Scientist: Our target is a response regulatory domain-containing protein from the candidate division Zixibacteria. The site spans helices, loops and a strand, and the binder is a nanobody.

The target sequence: MDSILIVDDEEYILELYQKELRDEGYEVKLARNNAEALKMAEKENINLVVLDIKLSGEEDGLQTLTELKKQNKDLPVILNSGYSTYKNNFQTWLADAYLVKSSNLSELKNKIHSLLSR

The starting nanobody: QVQLVESGGGSVQAGGSLRLSCAASGSLSSFNDLAWFRQAPGKGREGVAVIDDEAFYTDAVKGRFTISQDNAKNTLYLQMNSLKPEDTAMYYCAAWRRADTGDDYPTMPSFKYWGQGTQVTVSS

Predicted starting complex, target first:
């Protein structure tokens, strides 16, 4: 059973994504900030990360992306944000995919399946 | 399907200029984003410039490099001025299409079409 880490500071996103991805058969772990995410990715068996670029506390999810890839360059990371202003920031290009947040999770579920099947 | 071929690399002294070309076997206008990447010895591949409706550049090359697209010649260009030794790298052109990925925006692993690269060497 593949384990997915969702990193987001918005509780409704965490609740929605946990429910929807558990219904797909994944184990789901939650982190609300950069420090939690990095600790979980280091210490737990995480197979994929869904990461919001903008996190509360003025922390930047792009820094988290960089650190996750330094820890494990093969760990798939999907950026999932409501902000298009980061689309041409080359730090985002370290990620395996970049999706805009949507109430319809079918593209996210498809990308998760694709990245875990490779 | 689409093949990309870079040319125009070479050796130049610091302060010099080079223009890289990327010829495509299929229509470049069918892609959403076109980009140049580079890889220096012992380093990971990094984005240099990307063009869709607008051009964007990594900070290290802003004001010195210009990405452009000539659809009539079906060619992507990178004009490289005021070259520095740290610009020494293998340069790759790449193309991204939303329909091929299902993603909303490009990332480096999501580029499906790549050239084989052209070497740029800048001596001090």
């Amino acid at each position: 059973m593949d384990s997915i880490l969702i990193v987001d500071d918005e509780e409704y996103i965490l609740e929605l994504y946990q429910k929807e991805l558990r219904d797909e058969g994944y184990e789901v772990k939650l982190a609300r900030n950069n420090a939690e995410a990095l600790k979980m990715a280091e210490k737990e068996n995480i197979n994929l990360v869904v990461l919001d670029i903008k996190l509360s506390g003025e922390e930047d999810g792009l820094q988290t992306l960089t650190e996750l890839k330094k820890q494990n360059k093969d760990l798939p990371v999907i950026l999932n944000s409501g902000y298009s202003t980061y689309k041409n920031n080359f730090q985002t290009w370290l990620a395996d995919a970049y999706l805009v947040k949507s109430s319809n999770l079918s593209e996210l579920k498809n990308k998760i399946h694709s990245l875990l099947s490779r | 399907q689409v093949q990309l071929v870079e040319s125009g690399g070479g050796s130049v002294q610091a302060g010099g200029s080079l223009r890289l070309s990327c010829a495509a076997s299929g229509s470049l206008s069918s892609f959403n984003d076109l980009a140049w990447f580079r890889q220096a010895p012992g380093k990971g591949r990094e984005g240099v410039a990307v063009i869709d409706d607008e051009a964007f550049y990594t900070d290290a090359v802003k004001g010195r490099f210009t990405i452009s697209q000539d659809n009539a010649k079906n060619t992507l260009y990178l004009q490289m001025n005021s070259l520095k030794p740290e610009d020494t790298a293998m340069y790759y052109c790449a193309a991204w299409r939303r329909a091929d990925t299902g993603d909303d925006y490009p990332t480096m692993p999501s580029f499906k079409y790549w050239g084989q690269g052209t070497q740029v060497t800048v001596s001090s």

Colleague: None of these binders has been made or tested; structures and binding effects alike are predictions.

Scientist: Binder T58 in CDR2 rests on target F90, and binder F111 in CDR3 on target W93. Would T58->P with F111->V bind more weakly or more strongly than the start?

Colleague: More strongly, by prediction, so both swaps carry forward. Each keeps its partner. Binder F37 gains target F90, binder A35 loses target W93, and binder P106 trades its hydrogen bond to that tryptophan for packing. The binder may settle better around these rings, though neither swap alone can be credited.

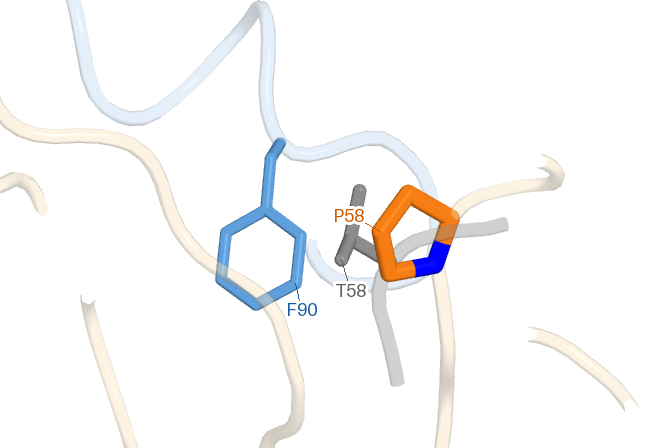
T58->P beside target F90, with the old side chain gray, the new one orange and target residues blue. In every panel, a dashed line is a polar contact in that particular model; the discussion ignores those that don't recur across predictions.

Scientist: In CDR3, M108 packs against target W93 and shares a backbone hydrogen bond with it, while binder S110 grazes target D96. Are M108->I and S110->Y expected to increase affinity?

Colleague: No; a large decrease is expected, with no reliable bound arrangement. Branching near the backbone or the added ring may distort the loop.

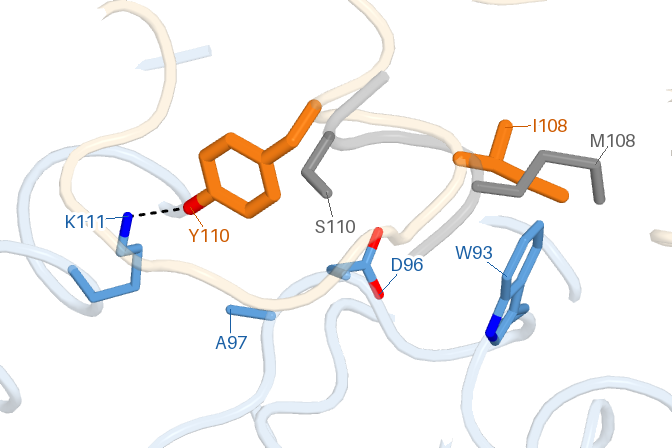
M108->I and S110->Y with target W93, D96, A97 and K111.

Scientist: Binder Y105 in CDR3 touches target S84, Y98 and V100, pairing backbones with Y98. Is Y105->W worth pursuing, together with M108->Y at the contact with target W93?

Colleague: No, predicted binding is far worse. Both backbone bonds survive, but W105 exchanges target V100 for K87, and binder D103 loses target L99. The larger side chains may fit less snugly.

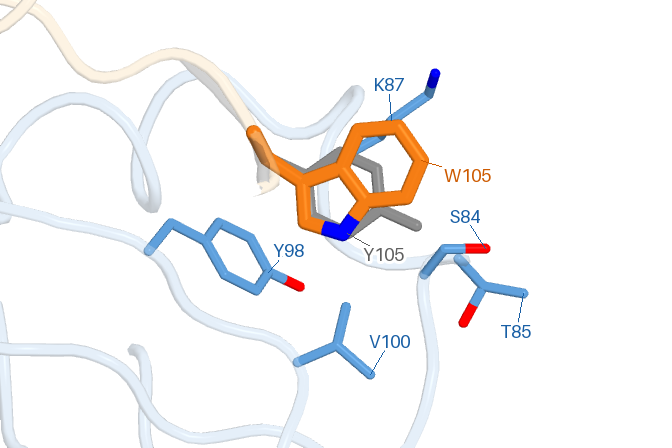
Y105->W among target S84, T85, K87, Y98 and V100.

Scientist: The backbone of T101 in CDR3 hydrogen-bonds to target K111. Would T101->I, with Y105->R replacing the ring against target Y98, weaken or strengthen binding?

Colleague: Weaken it greatly, the predictions say. No dependable complex emerges. Flexible, charged arginine may be a poor substitute for that ring, though isoleucine could contribute.

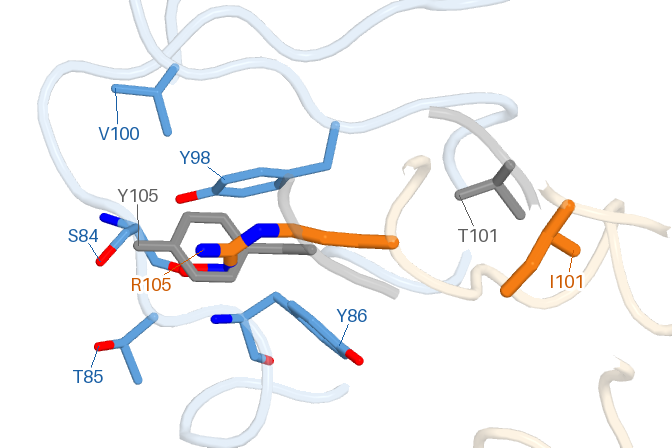
Y105->R and T101->I, with target S84, Y86, Y98 and V100.

Scientist: Binder F56 in CDR2 touches target N88. Binder D104 in CDR3 lies on target L99 and V100, hydrogen-bonds to the Y98 and V100 backbones, and sits near target E107. Should F56->Y with D104->S raise affinity?

Colleague: Yes, an increase is expected, making this mutant the best design so far. S104 keeps those strand contacts, while Y56 shifts to target K87. Binder F37 loses target F90, and binder T101 its bond to target K111. Serine plausibly relieves repulsion from target E107 while preserving the hydrogen bonds, but tyrosine may also help.

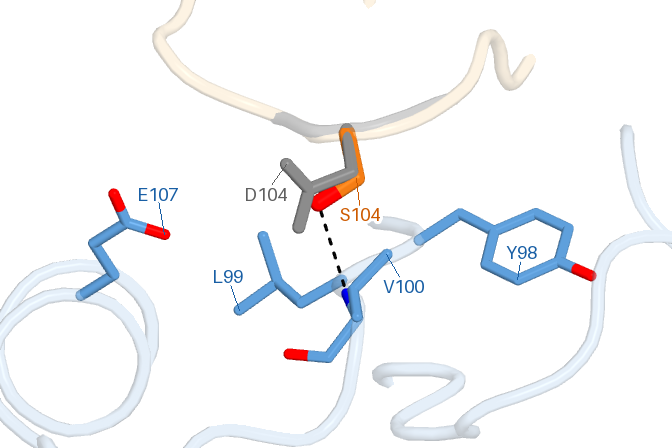
D104->S beside target Y98, L99, V100 and E107.

Scientist: Building on that mutant, Y57 in CDR2 brushes target F90, and P109 in CDR3 sits against target A95 and D96. Is Y57->F with P109->Q worth pursuing?

Colleague: No, it is predicted to bind far worse. F57 remains marginal, Q109 loses target A95, and binder V50 loses target W93. Proline's rigidity may be holding CDR3 in shape.

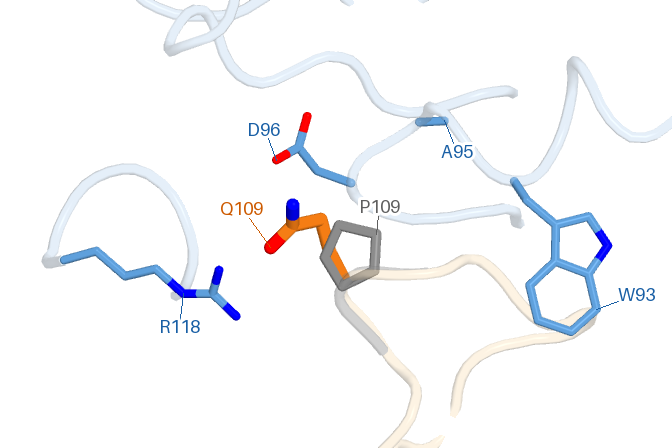
P109->Q near target W93, A95, D96 and R118.

Scientist: V50 in CDR2 contacts target K87, F90 and W93, and binder S104 holds the target strand. Would V50->L with S104->E bind more weakly or more strongly than the best design so far?

Colleague: Far more weakly, as modelled. L50 loses target K87, E104 has no lasting contact, and binder Y105 loses its backbone bond to target Y98. A longer acidic side chain near target E107 may push the loop off the strand.

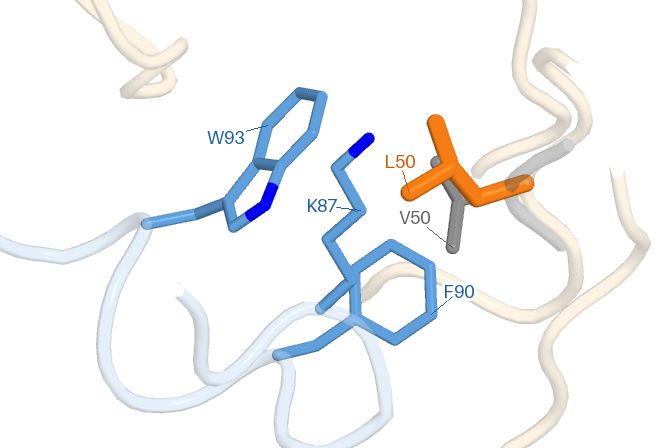
V50->L beside target K87, F90 and W93.

Scientist: Binder P106 in CDR3 nestles against target Y86 and W93. Is P106->V, with S104->F at the strand contact, expected to increase affinity?

Colleague: No; a steep drop is expected, and the binder's placement is uncertain. Phenylalanine may crowd the strand, or losing proline may loosen the loop.

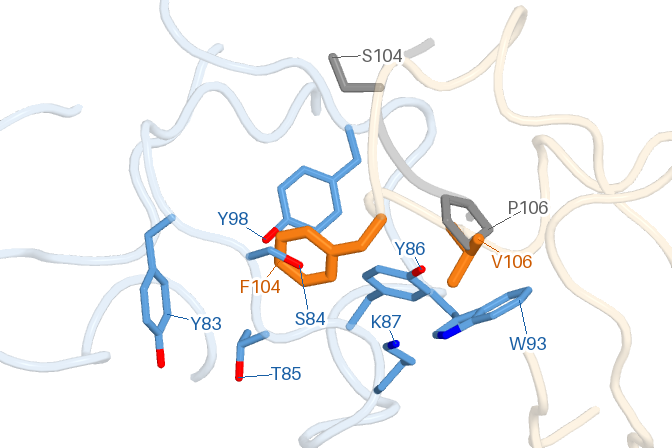
S104->F and P106->V laid onto the earlier design's pose, with target Y86, K87, W93 and Y98.

Scientist: Binder Y105 now touches target S84, Y86, Y98 and V100. Is Y105->H worth pursuing, alongside P106->F next to target Y86 and W93?

Colleague: No, computed binding is much worse, without a trustworthy arrangement to inspect. Histidine offers less packing surface, and phenylalanine may be too bulky for proline's place.

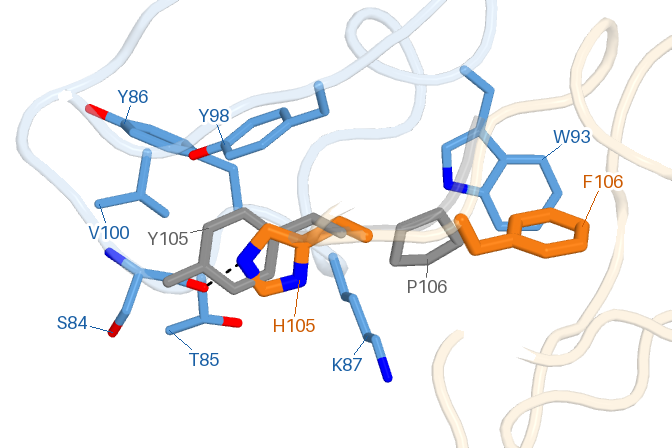
Y105->H and P106->F with target S84, Y86, W93, Y98 and V100.

Scientist: Binder Y56 leans on target K87. T107 in CDR3 touches target W93, A95, A97 and Y98, and hydrogen-bonds to the A95 and D96 backbones. Would Y56->W with T107->S weaken or strengthen binding?

Colleague: A marked weakening is predicted. W56 moves to target N88, S107 keeps only the bond to target D96, and binder S104 loses its backbone pairing. Serine retains the hydroxyl, so threonine's methyl may be what seats this stretch, although tryptophan could share the blame.

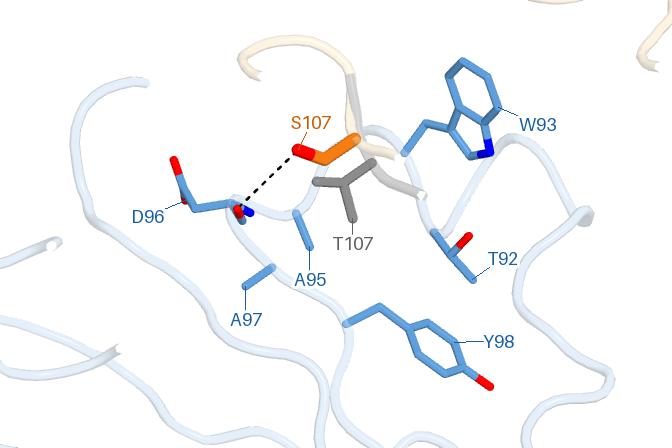
T107->S among target W93, A95, D96, A97 and Y98.

Scientist: D52 in CDR2 forms a salt bridge with target K87, while binder Y57 skims target F90. Should D52->A with Y57->K increase affinity?

Colleague: No; a large decrease is expected. A52 only grazes target N88, and K57 finds no stable partner. Removing the acid and adding a positive charge probably suits the target's lysine poorly.

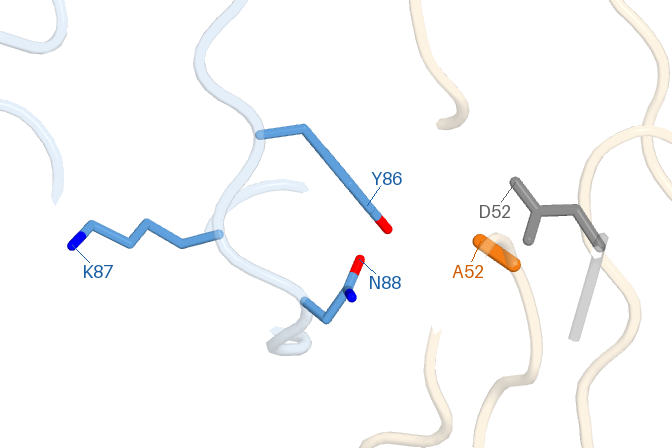
D52->A near target Y86, K87 and N88.

Scientist: Y105->G removes the ring against target Y98 and V100, and P109->R replaces the proline on target A95 and D96. Is that mutant worth pursuing?

Colleague: No, predicted binding is far poorer, with no well-defined complex. Losing both a broad packing surface and a rigid residue may leave CDR3 too mobile.

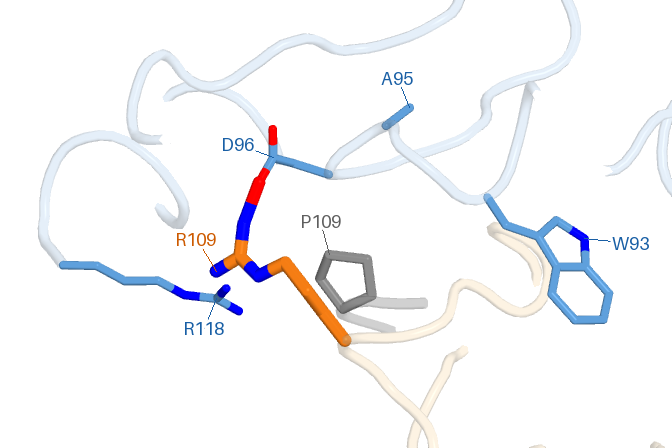
P109->R with target W93, A95, D96 and R118.

Scientist: Suppose Y105->G comes instead with D52->G, at the salt bridge to target K87. Weaker or stronger?

Colleague: Much weaker, by prediction, and the binder cannot be placed reliably. Glycines supply neither the charge nor the ring, so two anchors are probably lost together.

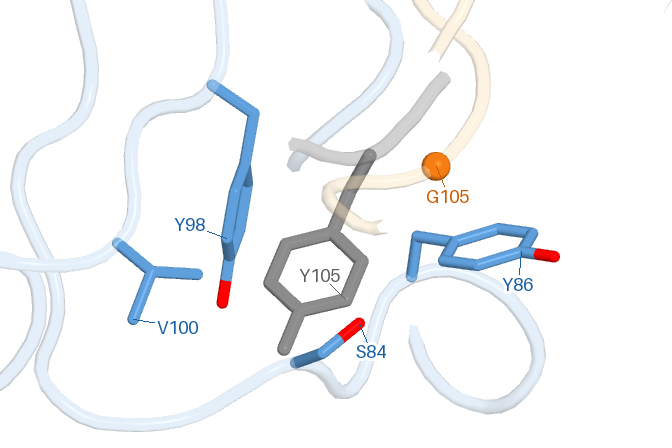
Y105->G beside target S84, Y86, Y98 and V100.

Scientist: Binder P58 rests on target F90, and binder T107 bonds to the target's A95 and D96 backbones. Are P58->A and T107->I expected to raise affinity?

Colleague: No; a sharp fall is expected, with no convincing bound position. Isoleucine lacks the hydroxyl for those bonds, which may matter, while alanine offers the target ring less surface.

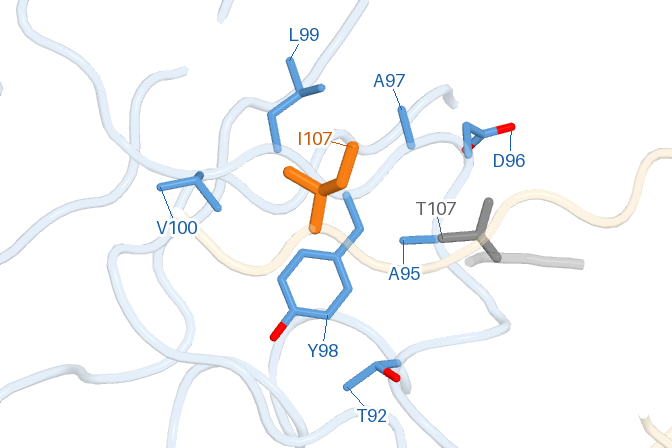
T107->I laid onto the earlier design's pose, with target A95, D96, A97 and Y98.

Scientist: Y56->F restores the original residue where tyrosine touches target K87, and Y105->L replaces the ring against target S84, Y86, Y98 and V100. Is this worth pursuing?

Colleague: No, it is predicted to bind worse. F56 returns to target N88. L105 keeps its backbone bond and touches target S84, K87 and Y98, but loses Y86 and V100. Leucine seems to replace only part of the ring's packing, and the reversion may also cost something.

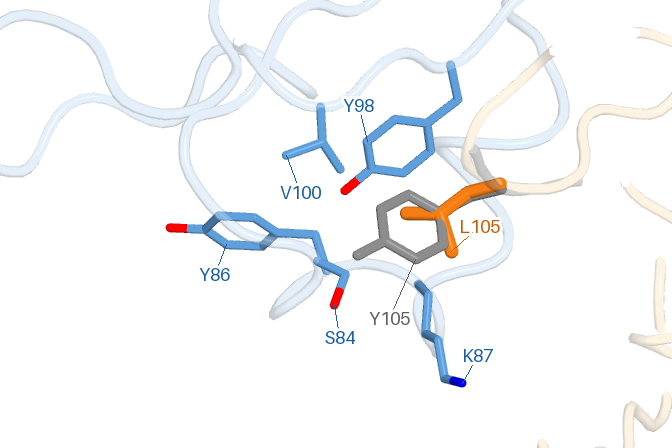
Y105->L among target S84, Y86, K87, Y98 and V100.

Scientist: D33 in CDR1 touches and hydrogen-bonds to target Y86. D103 in CDR3 touches target L99 and forms a salt bridge with target K111. Would D33->E with D103->S bind more weakly or more strongly?

Colleague: Far more weakly, as computed. E33 has no steady partner. S103 touches target A97 and bonds to the Y98 backbone, but the salt bridge is gone and neighbouring strand packing thins. The new hydrogen bond apparently cannot repay those losses.

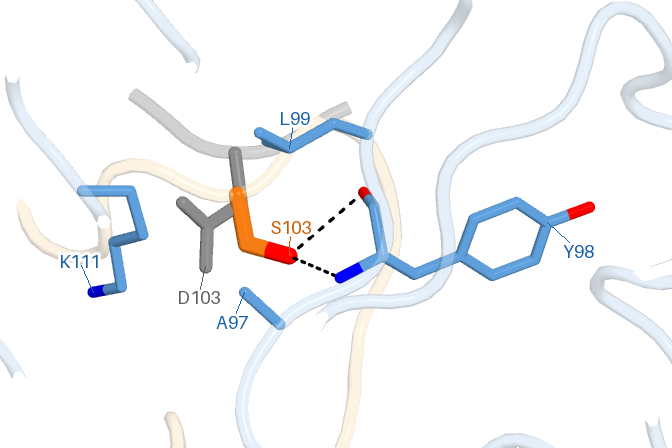
D103->S beside target A97, Y98, L99 and K111.

Scientist: Which design comes out best overall?

Colleague: The one carrying T58->P, F111->V, F56->Y and D104->S. It is predicted to bind far better than the start, with a confidently modelled interface.

Its sequence: QVQLVESGGGSVQAGGSLRLSCAASGSLSSFNDLAWFRQAPGKGREGVAVIDDEAYYPDAVKGRFTISQDNAKNTLYLQMNSLKPEDTAMYYCAAWRRADTGDSYPTMPSVKYWGQGTQVTVSS

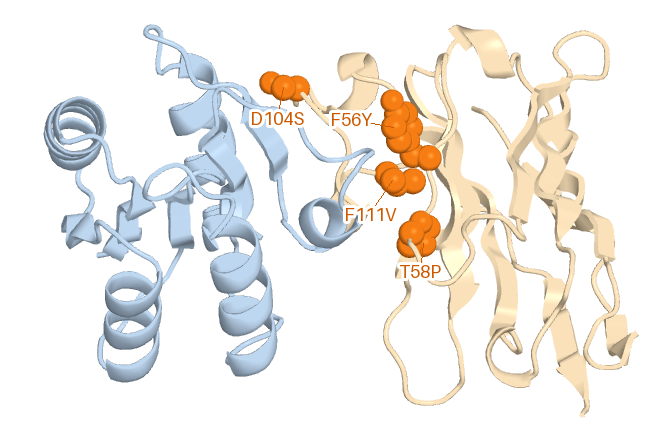
The final complex, with the target pale blue, the binder pale orange and side chains that differ from the start as orange spheres.

Scientist: So what does this target want from a binder?

Colleague: The predictions favor a CDR3 lying along the target strand, with binder positions 104 and 105 pairing backbones with target Y98. They prefer small, neutral serine at 104, tyrosine's broad ring at 105, and threonine's hydroxyl and methyl at 107. Binder P106, M108 and P109 continue the contact across target W93, A95 and D96.

Around that loop, they favor compact, nonpolar V50 and P58 against target F90, with binder Y56 against target K87. Three binder aspartates supply polar contacts: D52 and D103 meet target K87 and K111 respectively, and D33 meets target Y86.

They argue against acid or bulk at binder 104, replacing Y105, T107 or the CDR3 prolines, and giving up either salt bridge. Because the swaps all come in pairs, each single-position preference remains an inference.